Fitting a helical minibinder to ribosomal protein bL17

How does a binder hold a surface where the hydrophobic side chains lie among arginines, lysines and aspartates? It must cover the greasy parts without stranding a charge, and follow both helix and loop. That was the problem posed by this site on the large ribosomal subunit protein bL17 of Metamycoplasma arthritidis. All structures and outcomes described here are unverified predictions from computation, not measurements.

The target sequence: MANPKQVFRRNTEWWNHVERSLVTDLLIHGEIKTTLERAKRIKSKAEKMITLGKLNTLASRRQALKYLRLIPSKVANKDSVQYLFDTIAPKYKNRAGGYTRIIKIQNRAGDNAKMALIQLV

The starting binder, 89 residues long: SDEEELLDLVLSFQDNMERIKKELSDEDITPEEVKRLKREFRRTMRKFRRKLREFKKKVDGDLDRLIKQIEEVMEFYRNNVIELFRKAQ

Here is the predicted structure of the unmutated complex.
Amino acid sequence: MANPKQVFRRNTEWWNHVERSLVTDLLIHGEIKTTLERAKRIKSKAEKMITLGKLNTLASRRQALKYLRLIPSKVANKDSVQYLFDTIAPKYKNRAGGYTRIIKIQNRAGDNAKMALIQLV
Amino acid sequence: SDEEELLDLVLSFQDNMERIKKELSDEDITPEEVKRLKREFRRTMRKFRRKLREFKKKVDGDLDRLIKQIEEVMEFYRNNVIELFRKAQ
Repeated sequence: MANPKQVFRRNTEWWNHVERSLVTDLLIHGEIKTTLERAKRIKSKAEKMITLGKLNTLASRRQALKYLRLIPSKVANKDSVQYLFDTIAPKYKNRAGGYTRIIKIQNRAGDNAKMALIQLV
Repeated sequence: SDEEELLDLVLSFQDNMERIKKELSDEDITPEEVKRLKREFRRTMRKFRRKLREFKKKVDGDLDRLIKQIEEVMEFYRNNVIELFRKAQ
């Protein structure tokens, strides 16, 4: 049985893992469907990652590599981190912010959860 | 630290693989350039695999997940570059 401190850290780490996966998926696919709550939570992180990509320094690449899930993408023909820096961030060279948008969609049938699309703009 | 060293190793590997891919995609590439890139690719893969094995022996916990992700990406780049060598023949 894990001690209370370890359980608390694991719950926080679990959510950070889920958040990182959602942000990574958003960047790779350009759009994801998730709960409205999760879309709101990841919006700022996704935009922060795009800002790091625009800075494009060694430090910003390290930060992105620490945060994003490092996964291959056959569509991008690159890994997730390289795709952010080489392809995604350059698209926003002339935009100061607001790189994502949230669109409310139909609630999920089973539990009536509020759902959303979050998209790269 | 061990994490920073691993991150730098990954960044160097990524840069090397992307450069090899870019050079192999050059329409004017010569057979001698292909041969040189093939040697460089093999050396890069050998070095990276060795470094990863060393990290797997000395790190535990938080880095295991990252190392697994790195291995998947390494195999992705390997297959991707091998296909480019095949097309350059």

In that design, helix 1 lay against the target's Arg62, Leu65 and Lys66, while helix 3 followed the target's loop from Leu70 to Asp79. Each step changed the template, meaning the best binder so far, and was compared with it.

1. With valine in place of the binder's Ile70, the model reported severely impaired binding. This helix 3 isoleucine had only grazed the target's Leu70, yet the variant had no reliable docked position. So faint a contact hardly explained the loss; perhaps the missing carbon supported the binder's own fold.

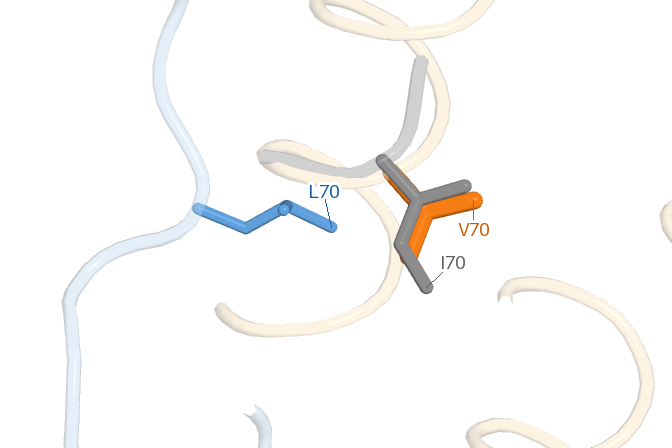
Valine in place of Ile70 near the target's Leu70, with the old side chain gray, the new one orange and target residues blue. Dashes in these pictures mark polar contacts in a single prediction; the discussion ignores those that don't recur across predictions.

2. The variant with tryptophan in place of Leu7, arginine in place of Lys21 and alanine in place of Ile70 probably bound far worse. On helix 1, Leu7 had rested on the target's Leu65 and Lys66, and Lys21 had hydrogen-bonded to the backbone of its Asn77. No convincing complex emerged. The blame could not be divided, though shortening Ile70 had already proved costly alone.

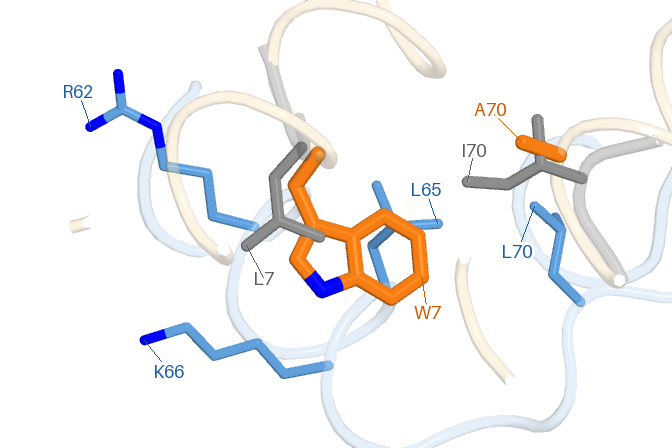
Tryptophan in place of Leu7 and alanine in place of Ile70, overlaid on the template's pose beside the target's Arg62, Leu65, Lys66 and Leu70.

3. Tryptophan in place of Phe76 yielded a binder predicted to grip less firmly than the template. This helix 3 ring had lain against the target's Pro72, Asn77 and Lys78. The variant's placement was uncertain, so I could only infer that the larger indole fitted that loop poorly.

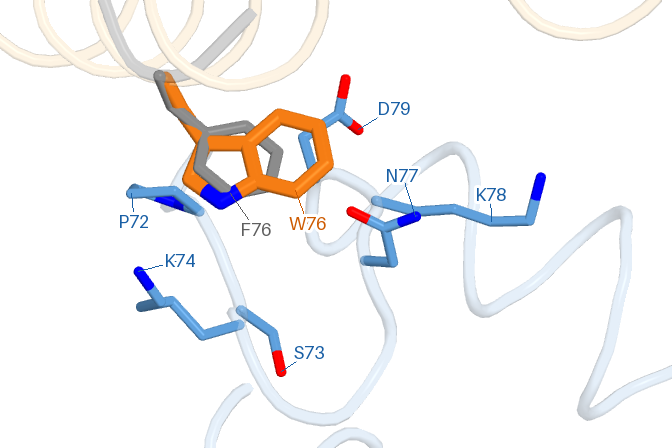
Tryptophan in place of Phe76, overlaid on the template's pose beside the target's loop, including Pro72, Asn77 and Lys78.

4. With serine in place of Asp8, computed binding fell far short of the template's. The helix 1 aspartate had formed a salt bridge with the target's Arg62, which a short, neutral serine could not reproduce. The model no longer settled on a pose, suggesting that this charge pair helped anchor the helix.

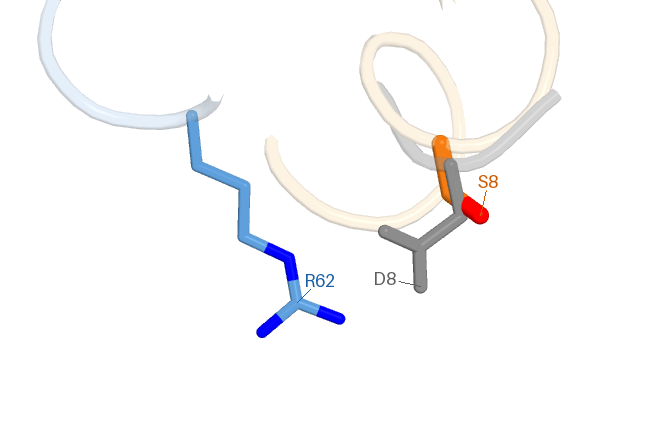
Serine in place of Asp8, overlaid on the template's pose beside the target's Arg62.

5. According to the prediction, isoleucine in place of Leu7 made the binder better at holding the target. It kept leucine's contacts with the target's Leu65 and Lys66 and added Arg62, while the binder's Arg65 came to rest on the target's His17. The two side chains are isomers, so the gain plausibly came from shape. This became the template.

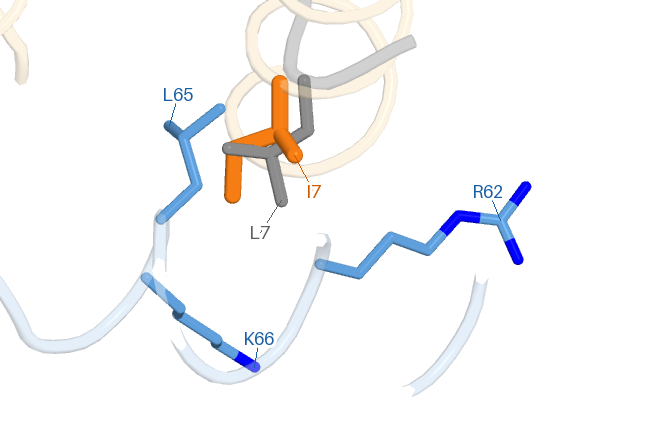
Isoleucine in place of Leu7, with the target's Arg62, Leu65 and Lys66.

6. Serine in place of Leu11, leucine in place of Glu18 and tryptophan in place of Ile70 brought a large loss of predicted affinity. On helix 1, Leu11 had covered the target's Arg62 and Leu65, and Glu18 had paired with its Lys78, though close to its like-charged Asp86. No trustworthy pose remained. Lost packing, lost charge or added bulk could each have been responsible.

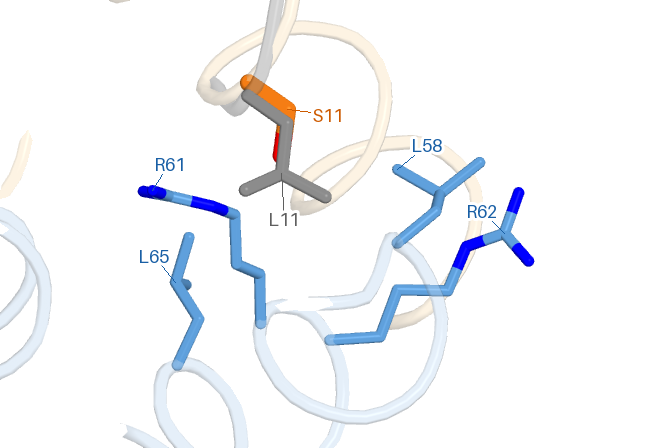
Serine in place of Leu11, overlaid on the template's pose beside the target's Leu58, Arg61, Arg62 and Leu65.

7. For leucine in place of Glu18, tryptophan in place of Gln69 and alanine in place of Phe76, the model indicated greatly impaired binding. Gln69, on helix 3, had hydrogen-bonded to the backbone of the target's Leu70. That bond, the Glu18 salt bridge and the ring against the target's loop were all at stake, and the variant could not be placed with confidence. No single culprit could be named.

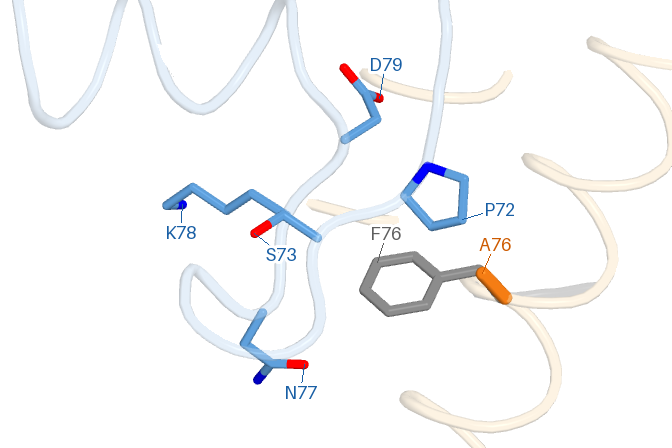
Alanine in place of Phe76, overlaid on the template's pose beside the target's Pro72, Ser73, Asn77, Lys78 and Asp79.

8. The variant with serine in place of the binder's Asp62 probably bound much worse. Neither residue at this helix 3 position touched the target consistently, so the contacts offered no explanation.

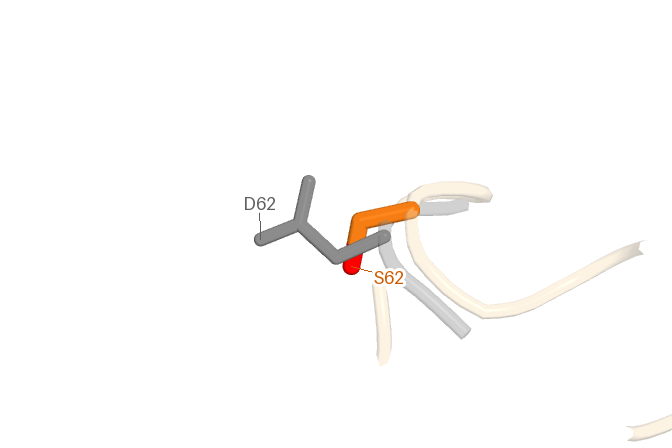
Serine in place of Asp62, with no target residue near enough to draw.

9. Tyrosine in place of Val10 gave a binder expected to grip more firmly. Valine had touched only the target's Leu65; tyrosine reached from helix 1 to its Leu70 and hydrogen-bonded to its Asp79. A ring tipped with a hydroxyl seemed well suited to a spot where a leucine and a carboxylate met. Although the binder's Glu18 lost its salt bridge and its Tyr77 lost side-chain contacts with that same aspartate, this became the template.

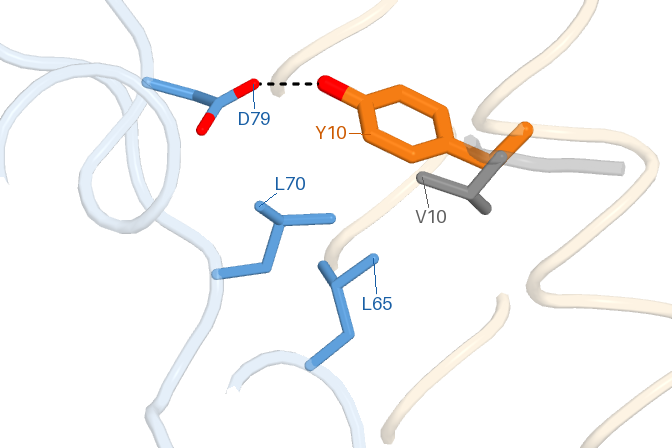
Tyrosine in place of Val10, with the target's Leu65, Leu70 and Asp79.

10. With methionine in place of the binder's Glu72, modelled binding roughly paralleled the template's. Both side chains leaned from helix 3 onto the target's Pro72, so charge apparently mattered little there. The glutamate stayed.

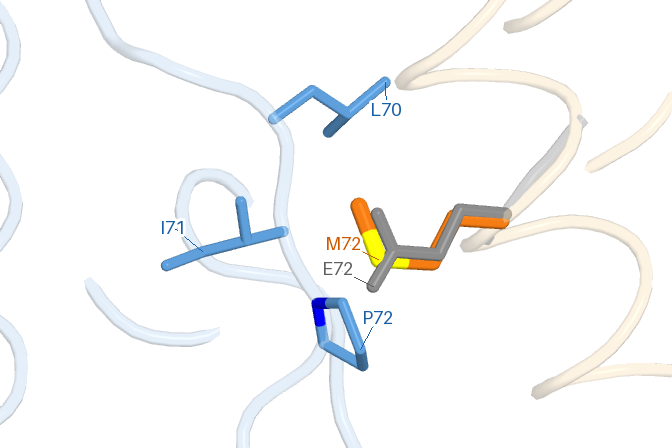
Methionine in place of Glu72, with the target's Leu70, Ile71 and Pro72.

11. By the prediction, valine in place of Ile7 left the binder worse at holding the target. Valine touched the target's Arg62 and Leu65 but no longer its Lys66, and the binder's Glu4 also stopped packing against that lysine. Sharing isoleucine's branching was seemingly not enough without its length.

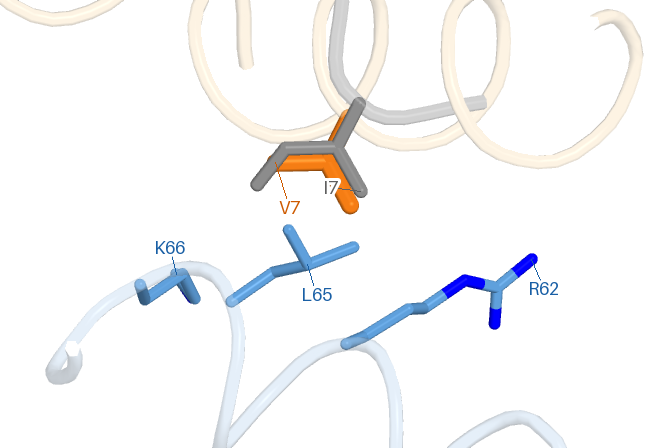
Valine in place of Ile7, with the target's Arg62, Leu65 and Lys66.

12. Leucine in place of Phe55 brought a gain in predicted affinity. This helix 2 position had no lasting target contact before or after. Elsewhere, the binder's Tyr10 and Tyr77 both packed against the target's Asp79, and Tyr77 regained its hydrogen bond there while the binder's Gln14 lost one. The effect was presumably indirect, perhaps a resettling of the helices. The leucine was carried forward.

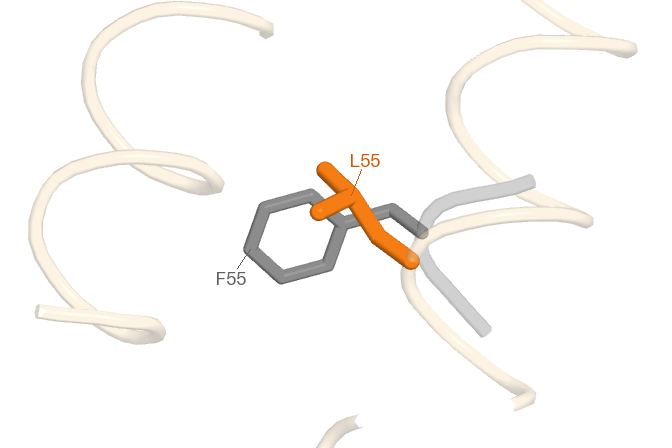
Leucine in place of Phe55, with no target residue near enough to draw.

13. Model output for methionine in place of the binder's Val73 showed sharply impaired binding. Valine had sat on helix 3 against the target's Leu70, Ile71 and Asp79, and methionine added its Pro72. New hydrogen bonds appeared elsewhere, but the binder's Phe76 left the target's Ser73, and Tyr77 lost its side-chain hold on the target's Asp79. The longer residue may have crowded the loop; touching more did not mean fitting better.

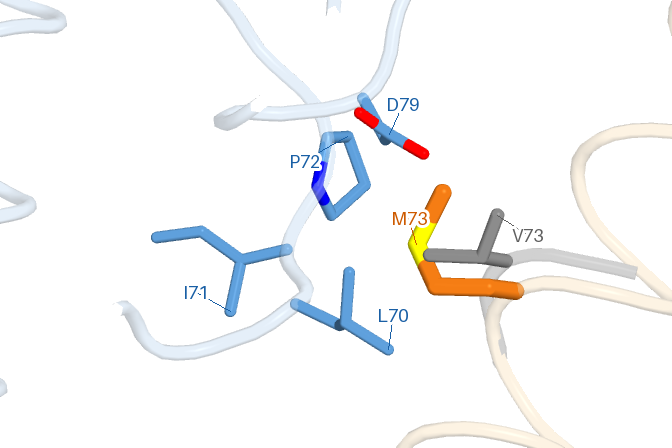
Methionine in place of Val73, with the target's Leu70, Ile71, Pro72 and Asp79.

14. The variant with lysine in place of Leu11 probably bound far worse. Leucine had packed against the target's Leu65, and without it no dependable pose was found. Lysine would have put a positive charge near the target's Arg61 and Arg62. Like the earlier serine, it also gave up a hydrophobic contact.

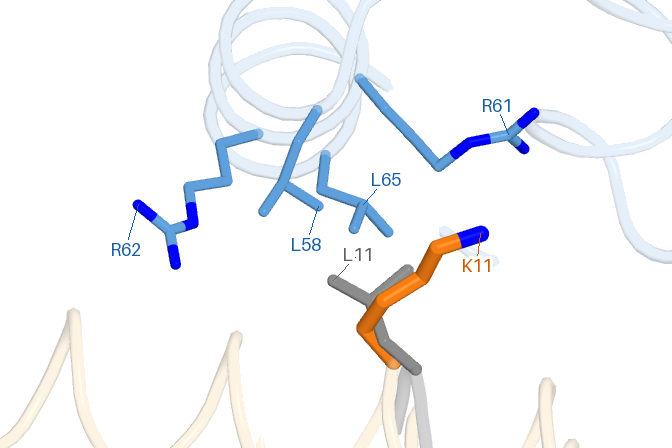
Lysine in place of Leu11, overlaid on the template's pose beside the target's Leu58, Arg61, Arg62 and Leu65.

15. Tryptophan in place of Tyr10 yielded a binder computed to grip less firmly. The indole still covered the target's Leu65 and Leu70, but lost tyrosine's packing and hydrogen bond with its Asp79. This suggested that the hydroxyl, and not just a large ring, had mattered.

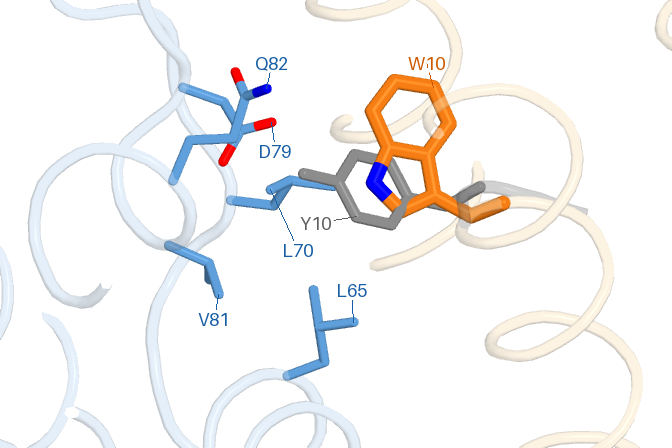
Tryptophan in place of Tyr10, with the target's Leu65, Leu70, Asp79, Val81 and Gln82.

16. With aspartate in place of Glu4, glutamine in place of Lys21 and glutamate in place of Gln69, predicted binding outperformed the template's. On helix 1, Asp4 formed salt bridges to the target's Arg62 and Lys66, where glutamate had reached only the lysine. The binder's Glu69 kept the backbone hydrogen bond to the target's Leu70 and added a salt bridge to its Arg69. Position 21 had no steady contact either way. Better charge pairing was a reasonable explanation, but no change was tested alone. All three entered the template.

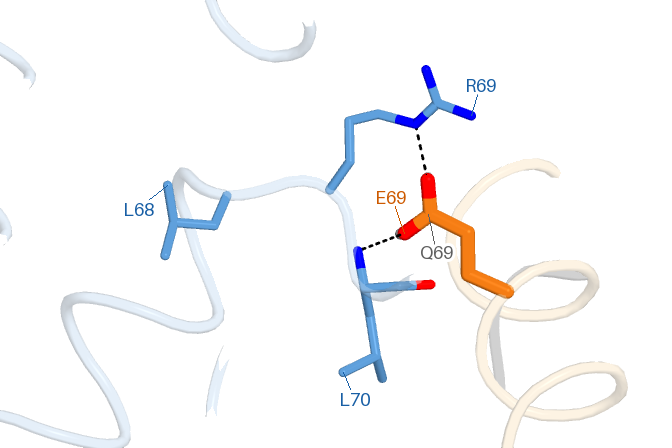
Glutamate in place of Gln69, with the target's Leu68, Arg69 and Leu70.

17. According to the prediction, alanine in place of Ile7 made the binder worse at holding the target. Its methyl group only brushed the target's Arg62 and Leu65, and missed Lys66. The binder's Leu11 and Arg65 also lost their contacts with the target's Leu65 and His17, respectively. As with valine, the side chain appeared too short.

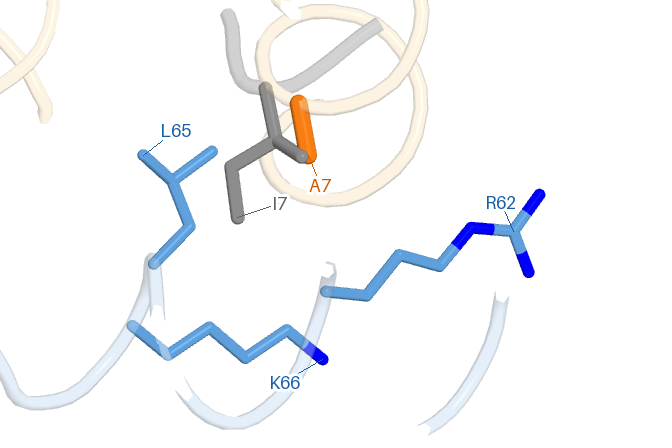
Alanine in place of Ile7, with the target's Arg62, Leu65 and Lys66.

The best design was the one from step 16, carrying Asp4, Ile7, Tyr10, Gln21, Leu55 and Glu69. It had a confidently modelled interface and was predicted to bind far better than the starting binder.

Its sequence: SDEDELIDLYLSFQDNMERIQKELSDEDITPEEVKRLKREFRRTMRKFRRKLRELKKKVDGDLDRLIKEIEEVMEFYRNNVIELFRKAQ

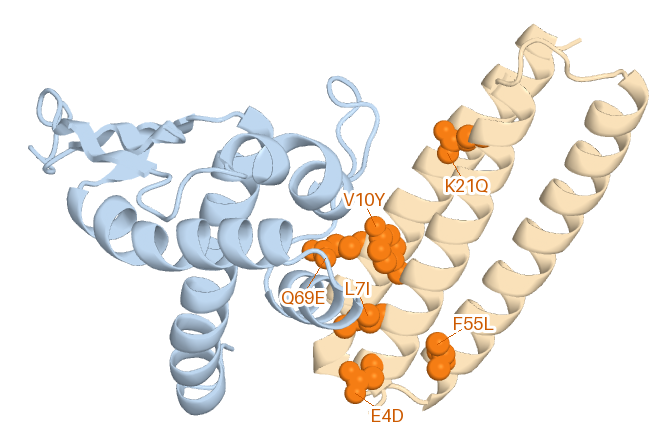
The final complex, with the target pale blue, the binder pale orange and side chains that differ from the start as orange spheres.

So what did this target want? On helix 1, the predictions favored a hydrophobic cover for the target's Leu65, with isoleucine at binder position 7 and leucine at 11. They favored tyrosine at 10, spanning the target's Leu70 and Asp79. Acids suited the basic rim: the binder's Asp8 facing the target's Arg62 and, with less direct evidence, Asp4 and Glu69 facing the target's Arg62, Lys66 and Arg69. On helix 3, the binder's compact Val73 and aromatic Phe76 fitted the loop, while its Tyr77 and Asn80 supplied hydrogen bonds but were never varied.

The predictions argued against smaller side chains at binder position 7, lysine at 11, tryptophan at 10 or 76, methionine at 73 and loss of the acid at 8. They also favored leucine at 55 and keeping Asp62 and Ile70 in the binder, although these had little or no contact with the target.